Side-chain changes in a nanobody against a Bradyrhizobium cupin protein

The target was a cupin domain-containing protein from an unclassified Bradyrhizobium, possibly a single domain of it.

Target sequence: MMLLSQISCSKHTSPDMADQPRDIGPEEARTKGVSIEHNEMPNGEFRFRLKHDDGTAYIRTEATDSGGWQKSHYHRNVRETYIVQRGKMALAELVEGALKIRIFGPNEICTTEPNVSHNVYMYRNSVIHTVKHGEAGDSADRHSNPLLDEKTAHLDESDITRLETK

The binder was a 120-residue nanobody, numbered sequentially along its chain, as was the target.

Starting sequence: EVQLAESGGGLVEPGGSLRLSCAASGRTSSIAIMGWGRQAPGKQRELVATIFDDGTTRYVDSVKGRFTISRDNAKNTVYLQMNSLKPEDTAVYYCNALVDLGENWYLESWGQGTQVTVSS

Predicted structure:
Amino acid sequence: MMLLSQISCSKHTSPDMADQPRDIGPEEARTKGVSIEHNEMPNGEFRFRLKHDDGTAYIRTEATDSGGWQKSHYHRNVRETYIVQRGKMALAELVEGALKIRIFGPNEICTTEPNVSHNVYMYRNSVIHTVKHGEAGDSADRHSNPLLDEKTAHLDESDITRLETK
Amino acid sequence: EVQLAESGGGLVEPGGSLRLSCAASGRTSSIAIMGWGRQAPGKQRELVATIFDDGTTRYVDSVKGRFTISRDNAKNTVYLQMNSLKPEDTAVYYCNALVDLGENWYLESWGQGTQVTVSS
Repeated sequence: MMLLSQISCSKHTSPDMADQPRDIGPEEARTKGVSIEHNEMPNGEFRFRLKHDDGTAYIRTEATDSGGWQKSHYHRNVRETYIVQRGKMALAELVEGALKIRIFGPNEICTTEPNVSHNVYMYRNSVIHTVKHGEAGDSADRHSNPLLDEKTAHLDESDITRLETK
Repeated sequence: EVQLAESGGGLVEPGGSLRLSCAASGRTSSIAIMGWGRQAPGKQRELVATIFDDGTTRYVDSVKGRFTISRDNAKNTVYLQMNSLKPEDTAVYYCNALVDLGENWYLESWGQGTQVTVSS
């Protein structure tokens, strides 16, 4: 565009422009490894993501009217922190072969550890934030765990709610 | 620190019946769910039936109408009545519990298992 003959872009490099943020377009963001990926998932959840190529991310997840389980997995390096914005979620982990479940709502936070298999149940109409952080990973960092899926698949929201009711 | 002890397994002919028992001991007031799973040779363990504190029951489709889970709160014992048994019901049957650890944390516990063999 303006290789050697033009100074037309100097205004965003000028020191007197330093008080204002400079917009970064999608292509420049990609050169820094940053992208946006928004999906409606096969289970119907909406996921709005800001991602980096190193495997870190922020994800807003909006549950369906029926809620449901996601898919079980673990990471070798990355940690995942879950924050409930609205509603509730259950976090299921496989710890030394045993199913461990925690149910939590707004103002409660949980972080998964590397190499610990986990799955998430989202209560109907819930909203959660997920932050993938810690040591950087790549696409080979995430591994599925069908055994944990099998242990959780039969538990629906009424079953999980009964755990809370004594 | 919940211990689960199964009994009542054995050899039975097709069409027959068996009643499995699972006695819980230790911190039994912490048990939120009890249930039965089974593992056939060469297969993964699968849940078969569950019973909640409020008496609600759940069954997998392959046993609905044939198996009944029940509980005796005074004895901390859960039963699995198995009727119309088929050769494909042959497995080790395990009692399980989901134990309340407090603060909405729950941990699964399993018994040692009891063999059920359905054969003519």

The site combined a target strand, Ala98 to Ile103, with a helical region including Lys151, His154, Asp159, Arg162 and Leu163. The binder's CDR3 loop initially ran along the strand, while CDR2 faced the helical region. Every structure and outcome here was computed, and none was tested experimentally.

Round 1. Applied to the starting design, Trp105Phe and Leu107Trp in CDR3 favored predicted binding. Trp105 had rested against target Lys100 and Arg102, whereas the smaller phenylalanine met Val95 and Lys100. At binder position 107, tryptophan left target Lys100 for Gly97 and Ala98, whose small size may have left room for its broad ring. The pair was carried forward as the current lead.

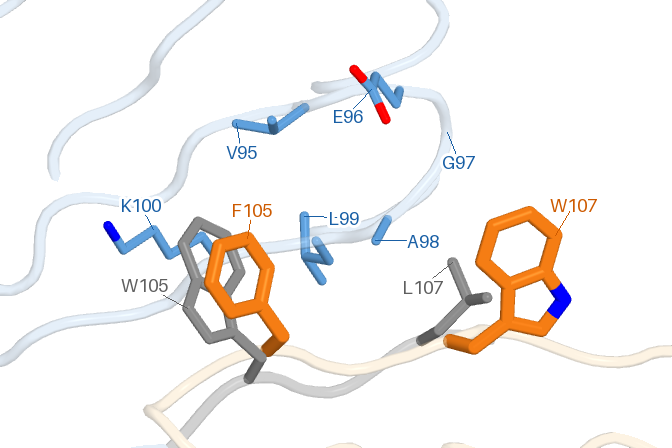
Trp105Phe and Leu107Trp beside target Val95 through Lys100, with old side chains gray, new ones orange and target residues blue. Here and below, any dashes link polar atoms that lie close in one sampled model; a bond that most other predictions lack is treated as absent in the text.

Round 2. Trp107Leu, compared with the current lead, was predicted to reduce affinity. Leucine gave up target Gly97 and Ala98 and returned to Lys100. The binder shifted, Phe105 lost target Val95, and the backbone of binder Asn104 switched partners from target Ile101 to Ile103. Tryptophan thus appeared useful in this setting, perhaps by steadying that alignment, and it stayed.

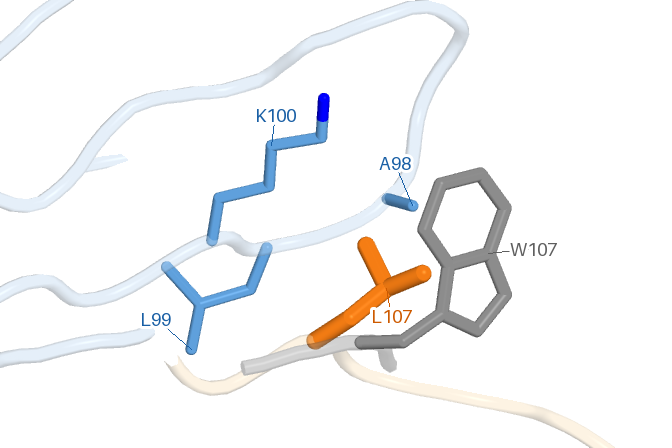
Trp107Leu near target Ala98, Leu99 and Lys100.

Round 3. With Arg58Glu in CDR2 and Phe105Val in CDR3, predicted affinity decreased sharply, and no reliable binding arrangement emerged. Arg58 had formed salt bridges with target Asp156 and Asp159 and a hydrogen bond to the His154 backbone. Glutamate would bring negative charge to that acidic patch, while valine would offer target Val95 and Lys100 less surface than phenylalanine had. Either could have contributed, and neither was kept.

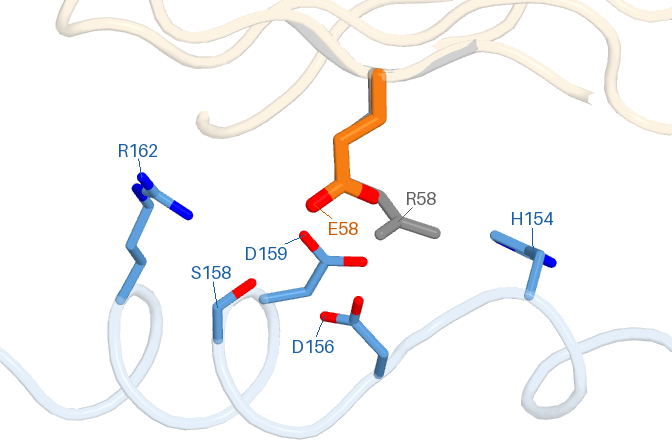
Arg58Glu near target His154, Asp156, Asp159 and Arg162.

Round 4. Put simply, Tyr106Ile in CDR3 made the modelled binder stick much less tightly, leaving its placement uncertain. Tyrosine had lain against target Ile101 and Leu163, hydrogen-bonded to the Leu163 backbone, and paired its own backbone with Leu99. It thereby bridged strand and helix. Isoleucine, shorter and without a hydroxyl, probably could not do both jobs, and the lead was unchanged.

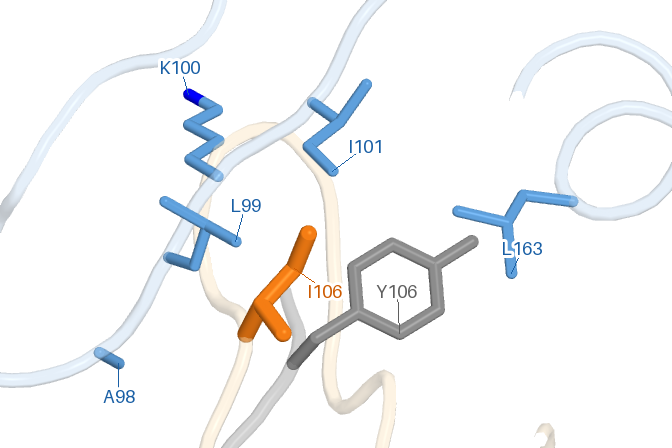
Tyr106Ile near target Leu99, Ile101 and Leu163.

Round 5. Applied to the current lead, Arg58Asn, Asn104Asp and Phe105Met strongly disfavored predicted binding, with no dependable pose. Neutral asparagine could not replace Arg58's salt bridges to target Asp156 and Asp159. Binder Asn104 had paired with the target Ile101 backbone and touched Arg102, while Phe105 had met Val95 and Lys100. Lost charge was a plausible cause, but the three effects could not be separated, and all were dropped.

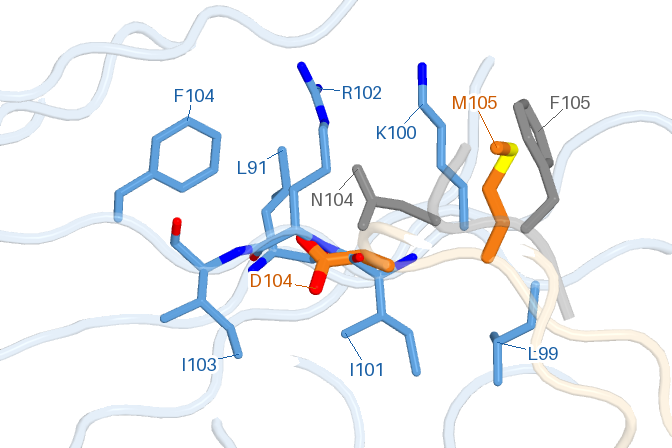
Asn104Asp and Phe105Met beside target Leu99 through Ile103.

Round 6. Arg58Thr, compared with the current lead, was predicted to reduce affinity greatly, and the model could not place the binder with confidence. Here position 58 changed alone. Short, uncharged threonine could form no salt bridges with target Asp156 and Asp159 and was unlikely to reach the His154 backbone. This suggested a need for length and positive charge, consistent with rounds 3 and 5. Arginine remained.

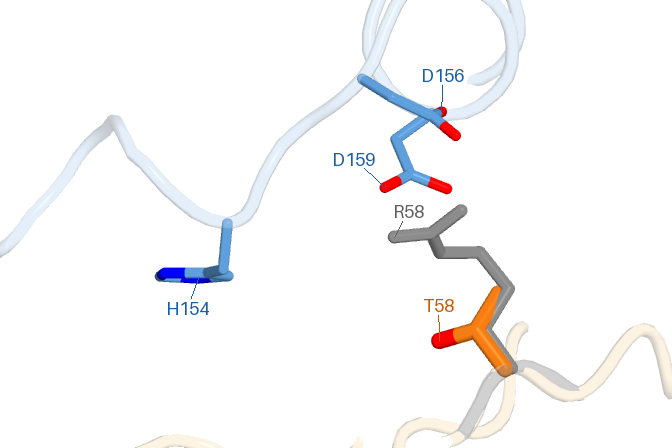
Arg58Thr near target His154, Asp156 and Asp159.

Round 7. The Arg58Lys, Phe105Met and Trp107Leu variant's predicted affinity increased. Lysine preserved the salt bridges to target Asp156 and Asp159 and the hydrogen bond to His154. Flexible Met105 exchanged target Val95 for Arg102 while retaining Lys100, and Leu107 moved from Gly97 and Ala98 to Lys100. The binder shifted so that its Asn104, Tyr106 and Glu108 paired backbones with target Ile103, Ile101 and Leu99, respectively. Trp107Leu had hurt on its own, so credit belonged to the combination, which became the current lead.

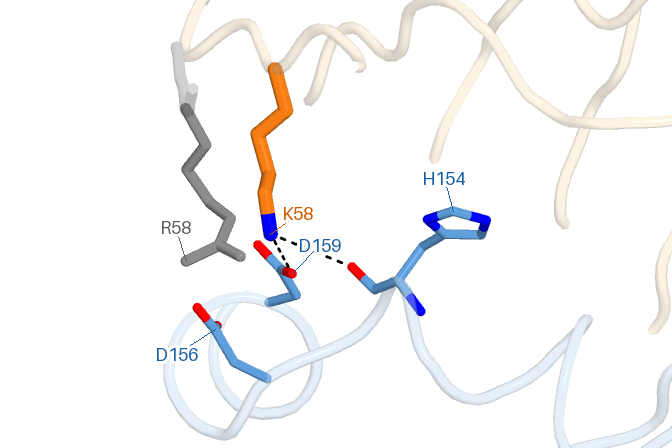
Arg58Lys near target His154, Asp156 and Asp159.

Round 8. Put simply, Glu103Asp, Leu107Tyr and Glu108Asn in CDR3 made the binder stick far less tightly in the prediction. Binder residue 103 lost its faint contact with target Arg102, and Tyr107 only grazed Gly97 where leucine had lain against Lys100. Asn108 lost glutamate's hydrogen bonds to target Leu99 and its salt bridge to Lys151. The pose shifted, possibly because this end of the loop had loosened, and the set was discarded.

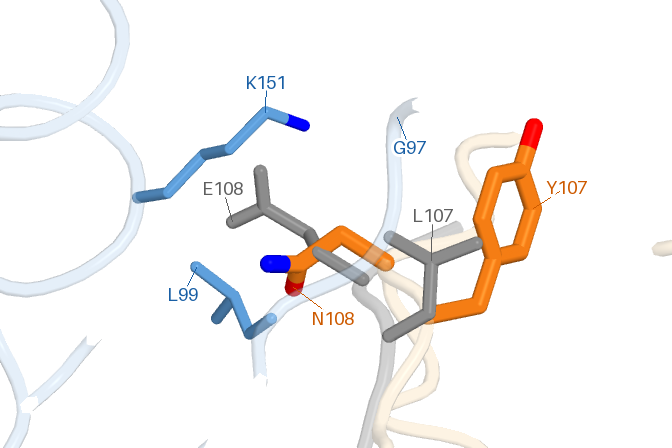
Glu108Asn and Leu107Tyr near target Gly97, Leu99 and Lys151.

Round 9. Applied to the current lead, Asp54Tyr in CDR2 and Tyr106Gln in CDR3 heavily disfavored predicted binding, and no trustworthy pose was found. The first removed the negative charge that had paired with target Arg162. The second removed the ring that had covered target Leu163, which polar glutamine would imitate poorly. That fitted round 4, although the effect of losing Asp54 remained unresolved. Neither substitution was retained.

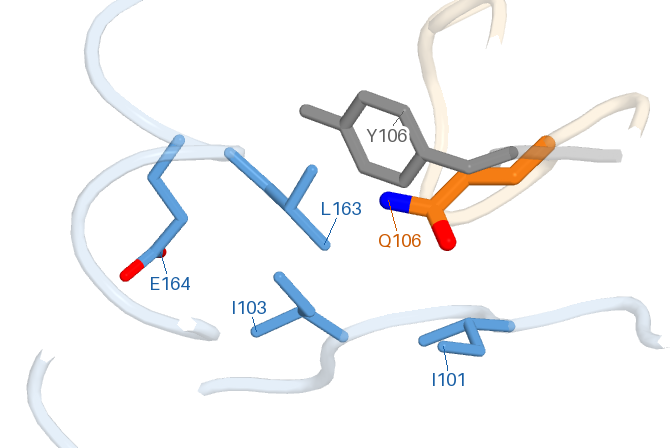
Tyr106Gln near target Ile101, Ile103 and Leu163.

Round 10. Phe52Leu in CDR2, compared with the current lead, was predicted to reduce affinity. Phenylalanine had spanned target Asp159 and Arg162, but leucine reached only Arg162. Binder Asp53 replaced Asp54 as that arginine's salt-bridge partner, Thr56 lost touch with it, and Lys58 lost its hydrogen bond to target His154. The flat ring seemed to organize its neighbors as well as cover the helix, and it stayed.

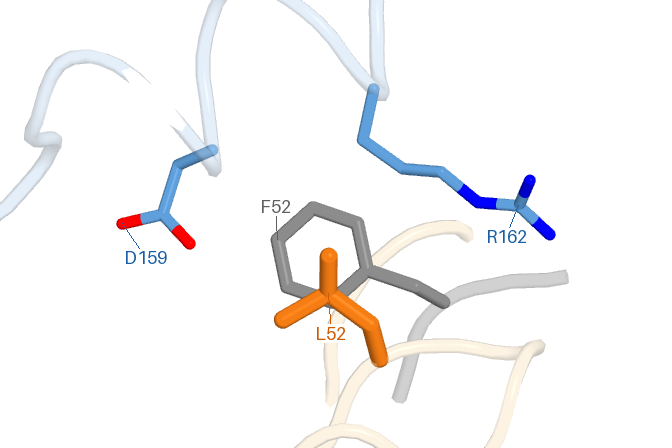
Phe52Leu near target Asp159 and Arg162.

Round 11. The predicted affinity of the Phe52Asp and Thr56Ile variant, altered twice in CDR2, decreased steeply. Asp52 gained a salt bridge with target Arg162 but sat close to the like-charged Asp159, which phenylalanine had covered. Ile56 did not maintain threonine's contact with Arg162, and the binder shifted. Charge repulsion and lost packing may have outweighed the new ion pair, so the lead stood.

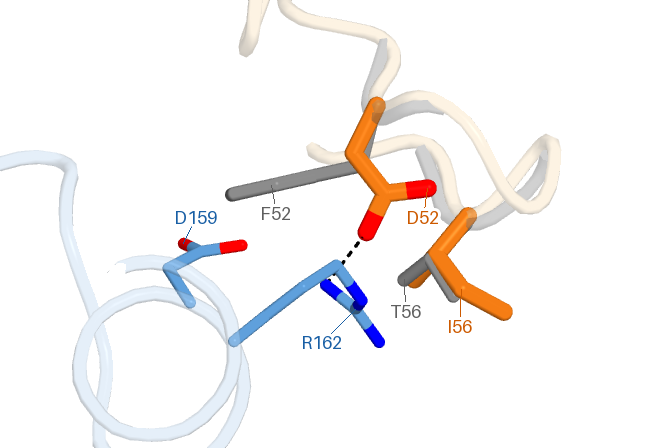
Phe52Asp and Thr56Ile near target Asp159 and Arg162.

Round 12. Put simply, Phe52Ala made the modelled binder stick less tightly. Alanine still touched target Arg162 but no longer Asp159. As the pose moved, binder Ile33 lost target Leu163, Thr56 lost Arg162, and Lys58 lost its hydrogen bond to His154. As with leucine, removing the ring apparently disturbed the surrounding contacts, and phenylalanine was retained.

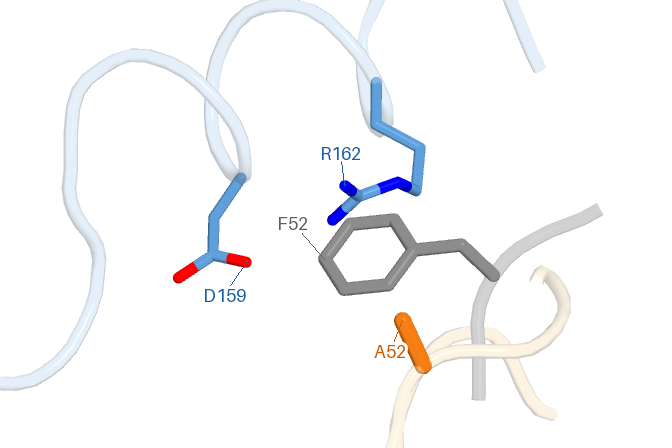
Phe52Ala near target Asp159 and Arg162.

Round 13. Applied to the current lead, Thr56Ile, Glu103Asp and Tyr106Leu markedly disfavored predicted binding. Ile56 kept the contact with target Arg162, and binder residue 103 merely brushed Lys100 instead of Arg102. Leu106 still met target Leu163 but lost tyrosine's hydrogen bond to it, and its backbone pairing slid from Ile101 to Leu99. Hydrophobic contact alone seemed insufficient there, though the accompanying changes prevented firm attribution. The variant was set aside.

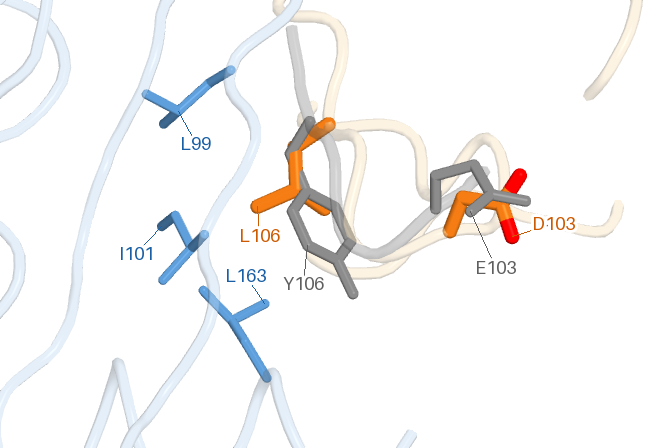
Tyr106Leu and Glu103Asp near target Leu99, Ile101 and Leu163.

Round 14. Asp100Glu in CDR3, compared with the current lead, was predicted to enhance affinity. Aspartate had formed a salt bridge with target Lys166 in the starting design but had no lasting partner in this lead. Glutamate, longer by one methylene, hydrogen-bonded to target Thr165. Binder Glu103 also settled against Thr165, and Asn104 gained hydrogen bonds to it. The extra reach probably helped secure the loop there, and this variant became the current lead.

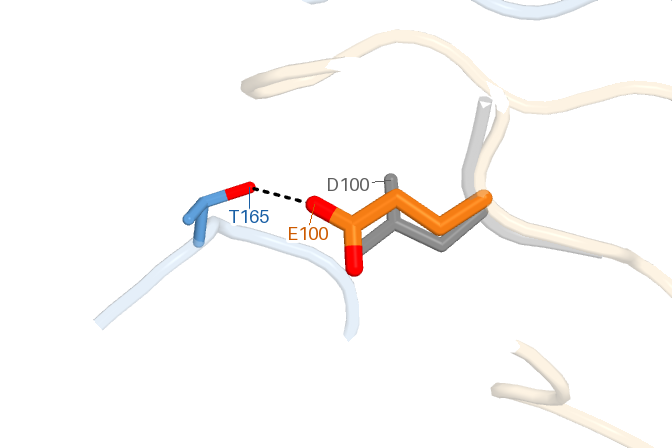
Asp100Glu near target Thr165.

Round 15. The Glu108Leu variant's predicted affinity decreased substantially. This CDR3 glutamate had touched target Ala98, hydrogen-bonded to the Leu99 backbone and formed a salt bridge with Lys151. Leucine managed only a nonpolar contact with Lys151. The loop slid along the strand, and binder Glu100 and Glu103 lost target Thr165. Glu108 therefore seemed to hold the loop in register, consistent with round 8, and it was preserved.

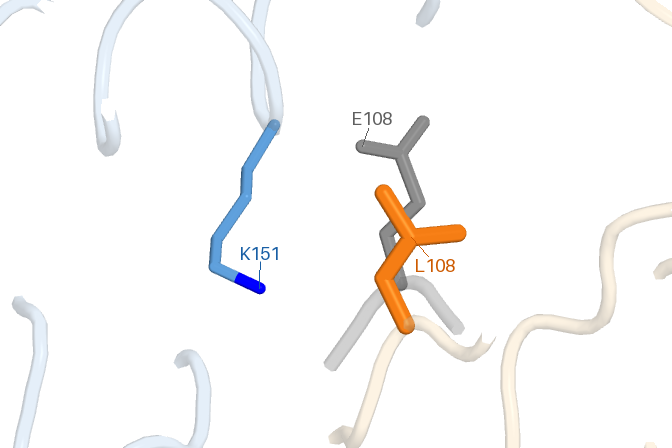
Glu108Leu near target Lys151.

Round 16. Put simply, Leu98Val, Tyr106Ser and Leu107Ile in CDR3 made the binder stick much less tightly in the model, with no convincing placement. Binder Leu98 and Tyr106 had both lain against target Leu163, and Leu107 against Lys100. Shortening the first two probably uncovered Leu163, and serine's hydroxyl would lack tyrosine's reach. Individual contributions were unknown, and none of the three was carried forward.

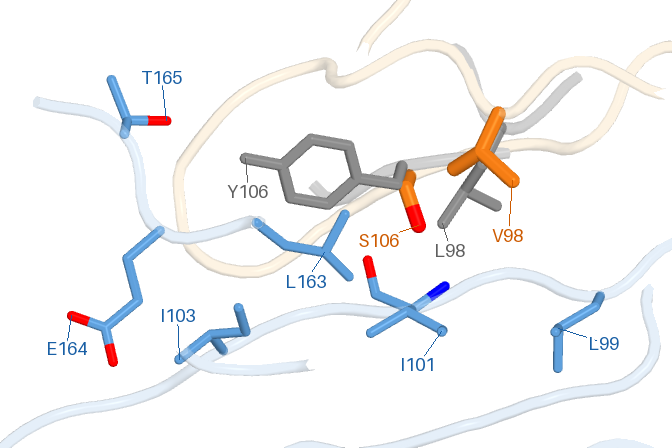
Tyr106Ser and Leu98Val near target Ile101, Ile103 and Leu163.

Round 17. Applied to the current lead, Phe52Met strongly disfavored predicted binding. Methionine retained target Arg162 but lost Asp159, as leucine and alanine had. Farther away, binder Glu100, Glu103 and Asn104 lost interactions with target Thr165. A flexible chain apparently could not replace the ring, although the contacts did not explain that distant effect. The lead was unchanged.

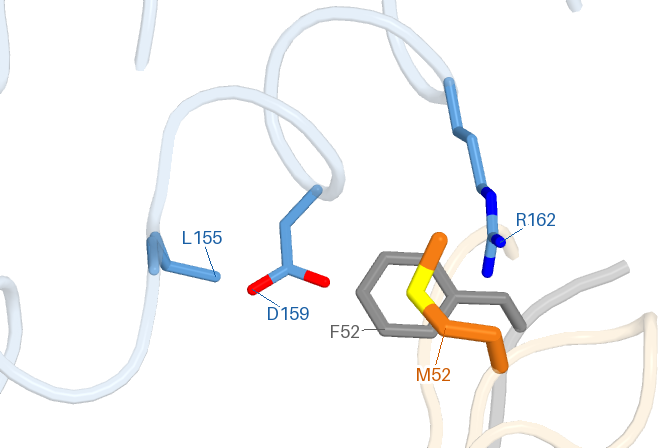
Phe52Met near target Leu155, Asp159 and Arg162.

The best design overall came from round 14 and differed from the start by Arg58Lys, Asp100Glu and Trp105Met. It had a confidently modelled interface and was predicted to bind far better than the starting nanobody.

Final sequence: EVQLAESGGGLVEPGGSLRLSCAASGRTSSIAIMGWGRQAPGKQRELVATIFDDGTTKYVDSVKGRFTISRDNAKNTVYLQMNSLKPEDTAVYYCNALVELGENMYLESWGQGTQVTVSS

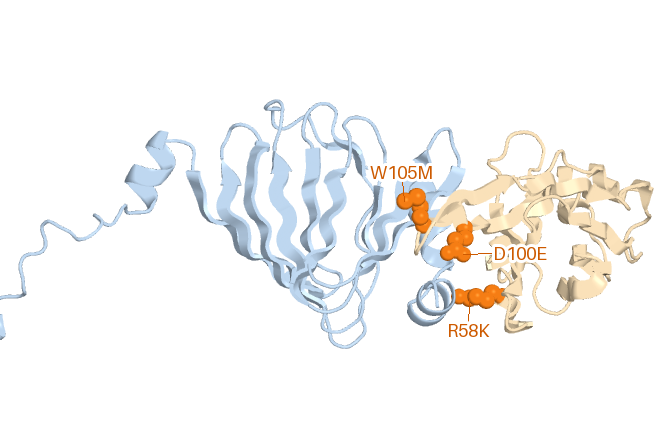
The final complex, with the target pale blue, the binder pale orange and side chains that differ from the start as orange spheres.

Along the target strand, the predictions favored a CDR3 whose residues 104, 106 and 108 paired backbones with target Ile103, Ile101 and Leu99. They favored tyrosine at binder position 106, offering a ring and a hydrogen bond to target Leu163, and glutamate at 108, engaging target Leu99 and Lys151. At binder position 100, glutamate reached target Thr165 where aspartate did not. Positions 105 and 107 depended on context, with methionine and leucine against target Lys100 in the best combination.

In the helical region, the predictions favored phenylalanine at binder position 52, across target Asp159 and Arg162, and a long, positive side chain at 58, facing Asp156 and Asp159. Binder Asp54 and Thr56 met target Arg162, and Ile33 and Leu98 met Leu163, but none was tested alone. The changes to avoid, by these predictions, were removing the ring at 52, putting a short or acidic residue at 58, replacing the tyrosine at 106, and removing the charge at 108.